Substitutions in a minibinder against a PIN domain protein

The target is a predicted nucleic acid-binding protein from Gammaproteobacteria that contains a PIN domain.

Target sequence: MKERSFLDTSVLLATDDTQAPEKQALALALLQAGWASGHAVISTQVLREYFSASTQKLGIPIDLAQRKIELMASQMEVISIDSEDILQAIELNKAQAFSFWEALIIRMAQKSECRVLYSDVIQAERSLAGLQIINPFQSANNSKPS

Starting binder sequence: MKPFGELTREEREELLRRFVEFAALARRGEGSDEEVAELASFLASLAENEELSEADRAFFEWWYLFFIQLARQ

The predicted pose of the binder on its target:
């Protein structure tokens, strides 16, 4: 991972999801690369969404989810969300085809000066103010060389 | 074995793919309990190996926690 890169919640959840082992392997490789480089960034929204989805949807015990959050916080830059960030996300939500929650992910990726946002949920046809949105899983499904 | 951070990207991806495939087999009951325990023990030892970087130890702990959660499910 060569550039500051923001990881969306769905990428972190893929590391835990046994139902999609190909995505799981790609997500684990991306997480490893982000931690080894020191270029991985998340926000407090990502931590809250991870805790909720991992414990409620994936059935991960609370003590394990807590420890995983501790590891993320120790190995990644975690950006706190303030009221200006909320207002900027509302402006993006009004101007673009993103939900408020997606807009807040994008806002925090932009605010933290990331060049890349890794997400398989948020889609954009082109970069947004120098932020490139990349689906880390899509190329693995489309190539069938012989 | 080389430190995980010194492997090429291809080597790391292959190792992770084999590991995920083994975990999937274990979840379906197709792997032996001894193999699962050995792998979990190996990851725990890497997570505590002071010769590895903090990032590598944290990553191996993240991976070890996956096996712990799998065993509880």

All structures and changes in binding described here are computed predictions, not measurements.

1. The first candidate combines Val20Ala, Trp62Tyr and Trp63Ile. In helix 1, Val20 touches target Pro21, Gln24 and Ala25. In helix 3, Trp63 grazes target Leu28, while Trp62 hydrogen-bonds to target Thr15 and lies against Leu31, Trp35, Tyr50, Lys68, Leu71 and Met72. When these substitutions are introduced, predicted binding improves, and the candidate becomes the baseline. Tyr62 keeps the hydrogen bond and trades target Tyr50 for Leu28, while Ala20 and Ile63 retain their predecessors' contacts. Binder Arg17, Phe19 and Phe59 gain contacts with target Ala25, Leu28 and Leu31, respectively. Smaller side chains may let the helices settle closer, but no single substitution can be credited.

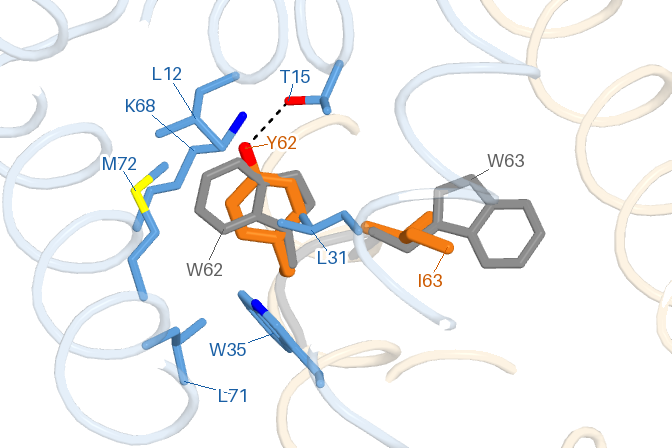
Trp62Tyr and Trp63Ile near target Thr15, Leu31, Trp35 and Met72, with old side chains gray, new ones orange and target residues blue. In every panel, a dashed line is a polar contact in that particular model; only those that persist from model to model count as bonds in the text.

2. Leu16Ile alters a helix 1 residue resting on target Leu28 and Ala29. Introduce it, and the prediction is stronger binding, so it joins the baseline. Ile16 keeps both contacts and adds target Ala25 and Gln32. Branching nearer the backbone probably fits this stretch of target helix better while remaining hydrophobic.

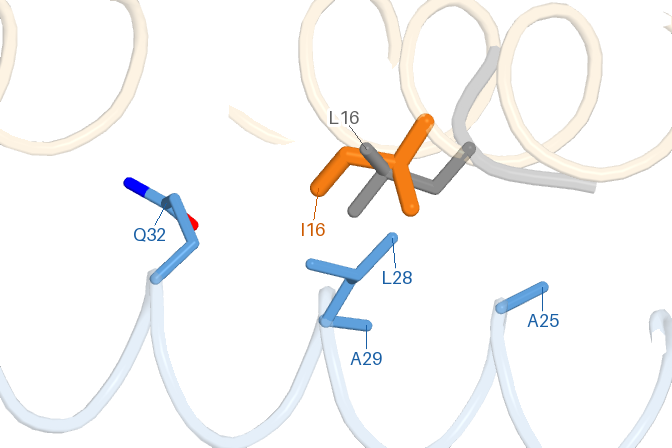
Leu16Ile with target Ala25, Leu28, Ala29 and Gln32.

3. Ala55Ser adds a hydroxyl to a helix 3 residue lying against target Trp35. Relative to the baseline, it reduces predicted binding and is not kept. Ser55 still meets Trp35, though binder Arg27 loses target Gln19. A polar group may suit the aromatic surface less well than a plain methyl.

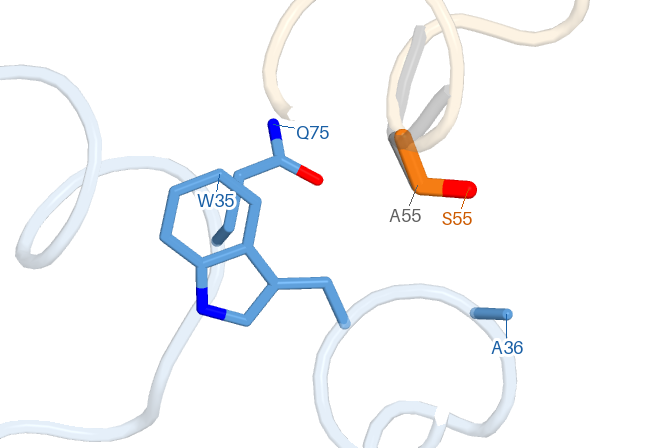
Ala55Ser with target Trp35, Ala36 and Gln75.

4. Tyr62Arg replaces the ring that hydrogen-bonds to target Thr15 and sits among Leu28, Leu31, Trp35, Lys68, Leu71 and Met72. The predicted outlook for binding is strongly negative, and Tyr62 stays. The complex cannot be modelled with confidence, so the new contacts are unknown. This largely hydrophobic pocket, which accommodates tryptophan and tyrosine, probably disfavors a buried charge.

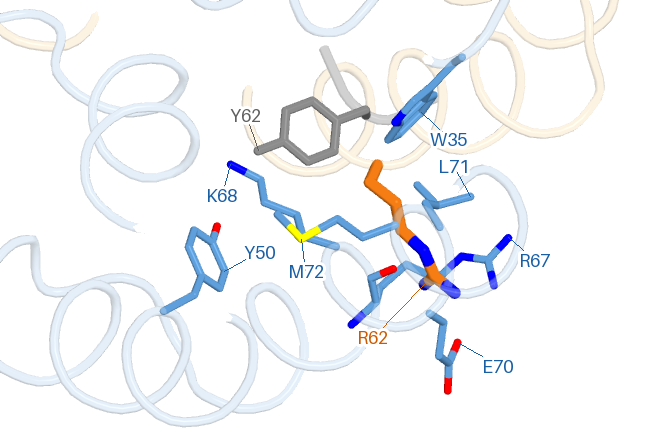
Tyr62Arg laid onto the earlier design's pose, near target Trp35, Tyr50, Lys68, Leu71 and Met72.

5. Ala24Arg lengthens a helix 1 side chain touching target Pro21. Predicted affinity goes down, and the baseline stands. Arg24 also touches only Pro21, so the contacts do not explain the decline. A long polar chain may lose freedom here without finding a partner.

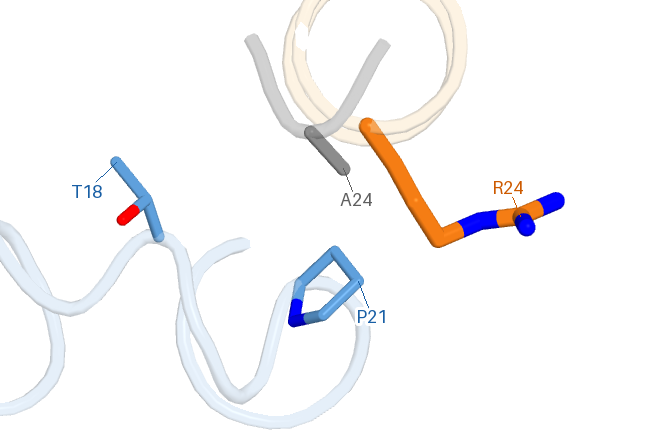
Ala24Arg with target Thr18 and Pro21.

6. Phe66Ala removes a helix 3 ring that rests on target Thr18. When it enters the baseline, modelled binding weakens greatly, and Phe66 is retained. Ala66 only brushes target Lys68. Binder Leu70 takes up contact with Thr18, while binder Arg27 loses target Gln19. The ring likely fills space that a methyl cannot.

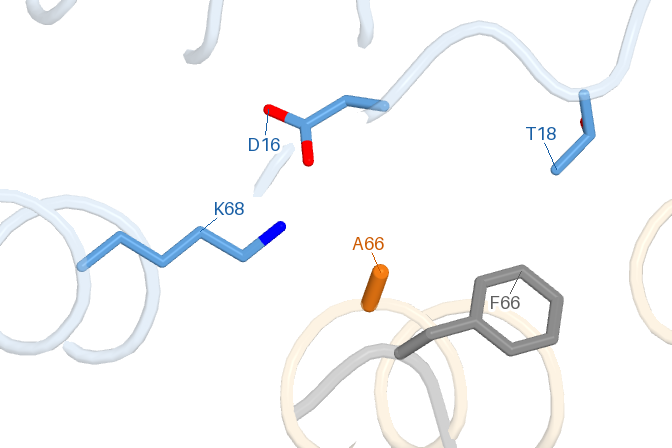
Phe66Ala with target Asp16, Thr18 and Lys68.

7. Glu54Asp, Leu65Ala and Ile68Thr all fall in helix 3. Glu54 skims target Gln75, Leu65 lies along target Arg67 and Lys68, and Ile68 meets target Leu64. Together they bring a large decline in predicted binding and are discarded. Asp54 still skims Gln75, Ala65 only grazes Leu64, and Thr68 has no lasting contact. Binder Phe19, Arg27 and Gln69 also lose contacts. Lost hydrophobic packing is a plausible cause, though the individual effects cannot be separated.

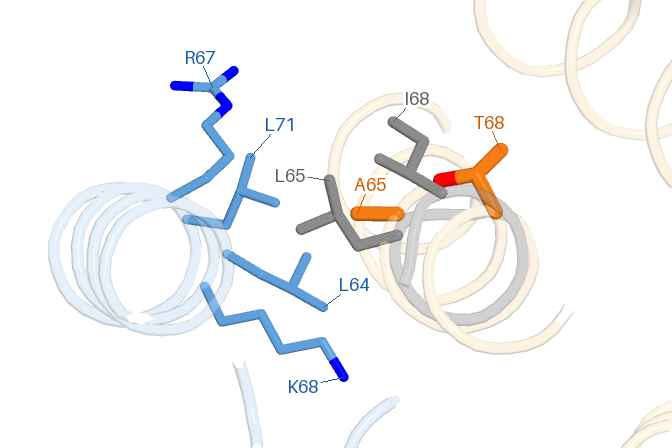
Leu65Ala and Ile68Thr with target Leu64, Arg67, Lys68 and Leu71.

8. Arg72Thr changes a residue near the end of helix 3 that forms a salt bridge with target Asp63 and touches Leu64. Its computed effect is to reduce binding, so Arg72 stays. Thr72 makes only faint contact with target Pro61. Binder Gln69 gains a hydrogen bond to target Lys68 but loses Pro61 and Leu64, and binder Phe19 loses target Leu28. The new bond apparently cannot repay the lost charge pair and packing.

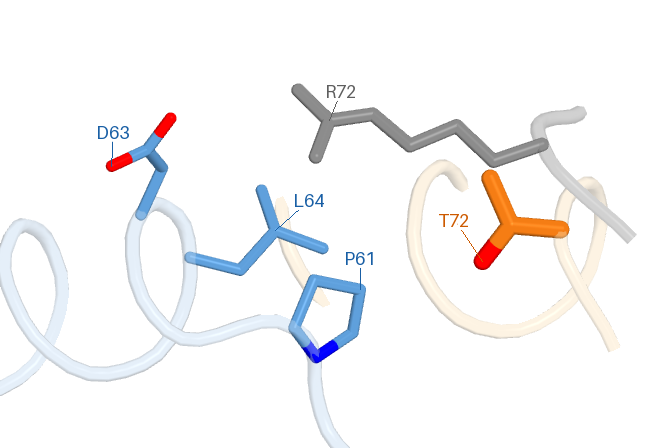
Arg72Thr with target Pro61, Asp63 and Leu64.

9. Ala24Gln returns to the binder alanine beside target Pro21. The predicted binding outlook is negative, and the baseline is unchanged. Gln24 keeps that contact and adds none. Since neutral glutamine and charged arginine both fare worse, length or polarity is a likelier cause than charge alone.

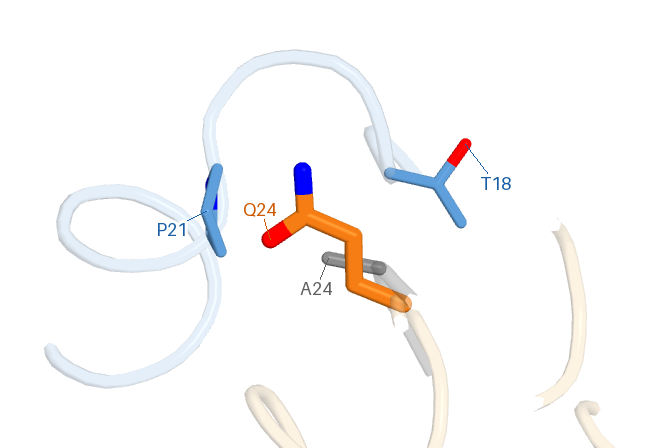
Ala24Gln with target Thr18 and Pro21.

10. Phe66Arg puts a charged chain in place of the ring on target Thr18. Predicted affinity falls, and the candidate is set aside. Arg66 hydrogen-bonds to the backbone of target Asp16 and touches Ile60. Binder Leu70 reaches target Thr18, binder Leu65 trades target Lys68 for Leu64, and binder Ala24 and Arg27 lose contacts. The penalty is smaller than with alanine, suggesting that a long side chain partly replaces the ring.

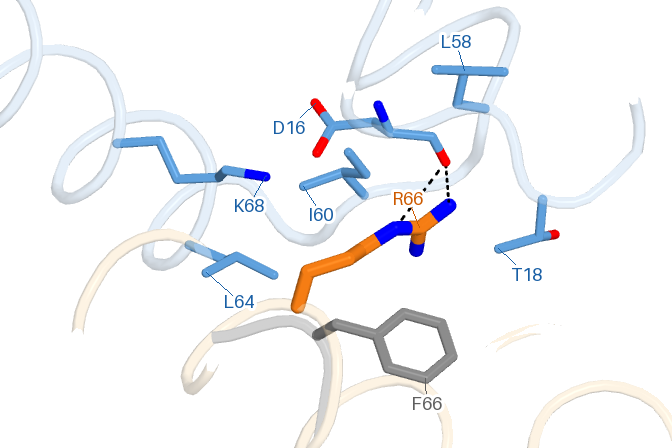
Phe66Arg with target Asp16, Thr18, Ile60 and Lys68.

11. Arg12Gln removes a charge from a binder residue that just reaches target Gln32. When it is introduced, predicted binding weakens, so Arg12 remains. Gln12 makes the same marginal contact, leaving the result unexplained by the interface.

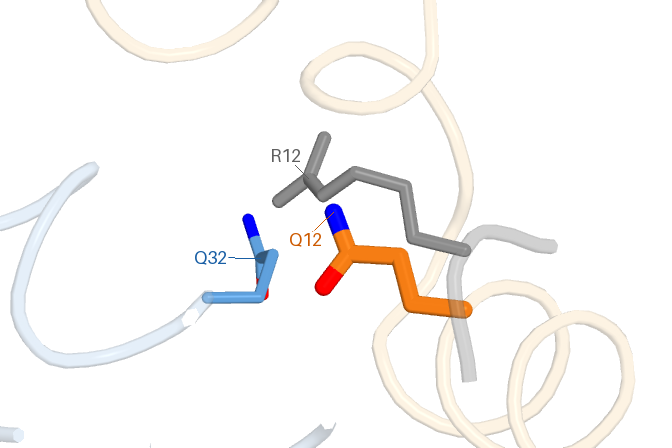
Arg12Gln with target Gln32.

12. The next candidate combines Arg17Pro, Ala55Leu and Phe59Met. Arg17 in helix 1 grazes target Ala25. In helix 3, Ala55 touches target Trp35, and Phe59 lies against target Leu28, Gln32 and Trp35. The result is a steep drop in predicted binding, and none is kept. Pro17 still grazes Ala25, Leu55 adds target Ala36, and Met59 adds target Leu31. Binder Ala20 and Phe66 also gain contacts, but binder Ile16 loses target Ala25 and Ala29, and binder Phe19 loses target Leu28. Proline, lacking a backbone amide hydrogen, may distort helix 1, although its effect is not isolated.

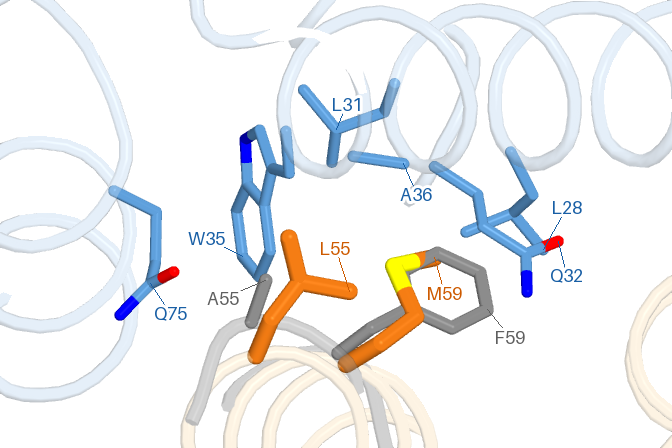
Phe59Met and Ala55Leu with target Leu28, Leu31, Gln32, Trp35 and Ala36.

13. Ala23Phe and Arg27Tyr in helix 1 accompany Glu61Asp in helix 3. Ala23 lightly touches target Thr18 and Gln24, and Arg27 meets target Thr18 and Gln19. Glu61 forms a salt bridge with target Arg67 and touches Leu71. Relative to the baseline, the combination reduces predicted binding and is dropped. Phe23 gains nothing, Tyr27 loses Gln19, and Asp61 keeps Leu71 but loses the salt bridge. Binder Phe19 also loses target Leu28. Aspartate may be too short to reach Arg67, but any of the substitutions could contribute.

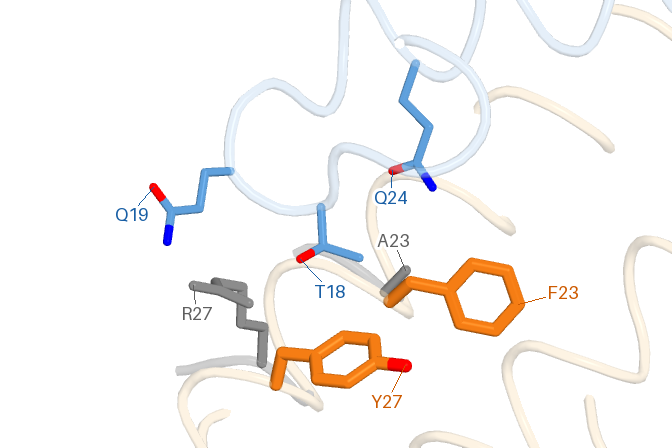
Arg27Tyr and Ala23Phe with target Thr18, Gln19 and Gln24.

14. Leu65Asp places an acid where binder leucine lies along target Arg67 and Lys68. The predicted outlook is sharply negative, and Leu65 stays. Asp65 pairs with neither basic residue and touches target Leu64 instead. The binder shifts, and its Ile16 loses target Ala25, Leu28 and Ala29. Leucine probably packs against the hydrocarbon stems of arginine and lysine, so nearby positive charges need not favor an acid.

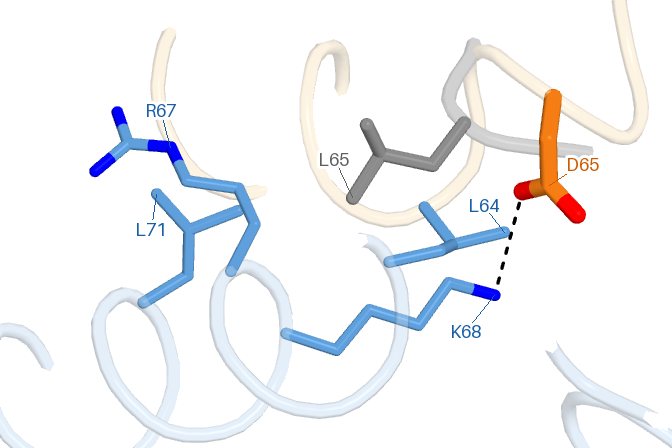
Leu65Asp with target Leu64, Arg67, Lys68 and Leu71.

15. Glu54Ser shortens the binder residue skimming target Gln75. Predicted affinity is essentially flat, and the baseline keeps Glu54. Ser54 forms a hydrogen bond to Gln75, but at the edge of the interface this may merely replace bonds to water.

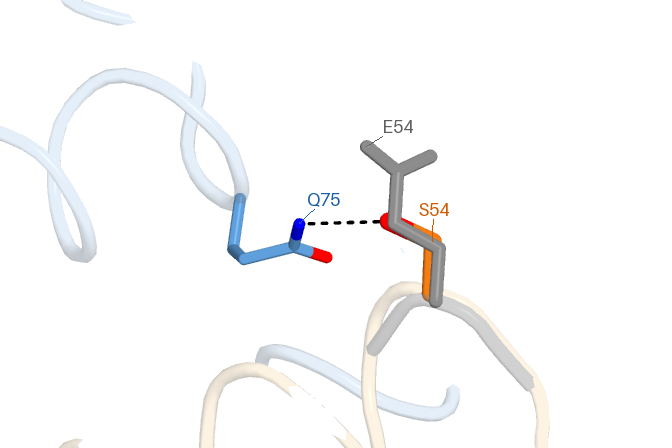
Glu54Ser with target Gln75.

16. Ile63Tyr enlarges a helix 3 residue in slight contact with target Leu28. When it is introduced, predicted binding weakens greatly, and Ile63 is retained. Tyr63 sits more fully against Leu28, but the binder shifts. Its Asp56 gains a hydrogen bond to target Gln32, while its Ile16 loses target Ala25 and Ala29 and its Phe19 loses Leu28. The ring may displace helix 1, although size alone is an incomplete explanation because the starting design holds tryptophan here.

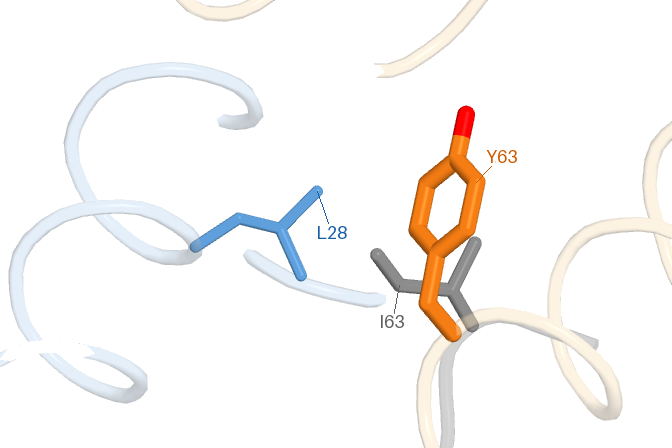
Ile63Tyr with target Leu28.

The best design is the second candidate, carrying Leu16Ile, Val20Ala, Trp62Tyr and Trp63Ile. Its interface is modelled with confidence, and it is predicted to bind better than the starting design.

Final binder sequence: MKPFGELTREEREELIRRFAEFAALARRGEGSDEEVAELASFLASLAENEELSEADRAFFEYIYLFFIQLARQ

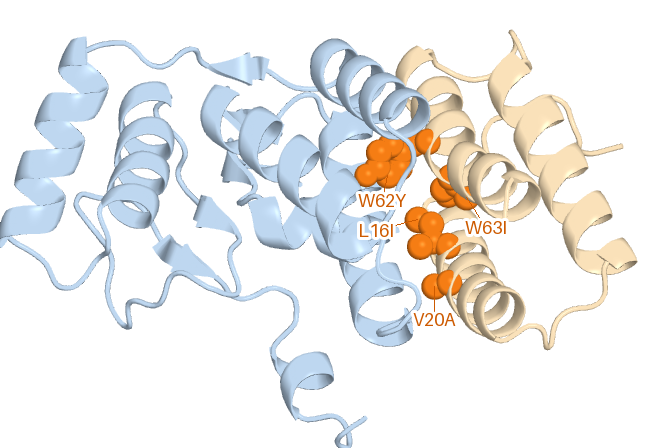
The final complex, with the target pale blue, the binder pale orange and side chains that differ from the start as orange spheres.

Against this target, the predictions favor a hydrophobic center built on binder helix 3. Position 62 suits an aromatic residue that can hydrogen-bond to target Thr15 while packing among Leu31, Trp35, Leu71 and Met72. Binder Phe66 covers target Thr18, and binder Leu65 lies along target Arg67 and Lys68. From helix 1, isoleucine at position 16 is preferred to leucine against target Leu28 and its neighbors. Alanine is favored at binder position 24 and, over serine, at 55.

Toward the edge, the predictions favor binder Arg72 paired with target Asp63, and Arg12 over glutamine for reasons that remain unclear. Binder Glu61, paired with target Arg67, and the packing of binder Phe59 and Ile68 appear worth preserving, though each is changed only in combination. Position 54 tolerates serine. The predictions disfavor arginine at binder position 62, aspartate at 65, loss of the ring at 66, tyrosine at 63 and long polar chains at 24. Across these candidates, a new hydrogen bond does not make up for disturbed packing.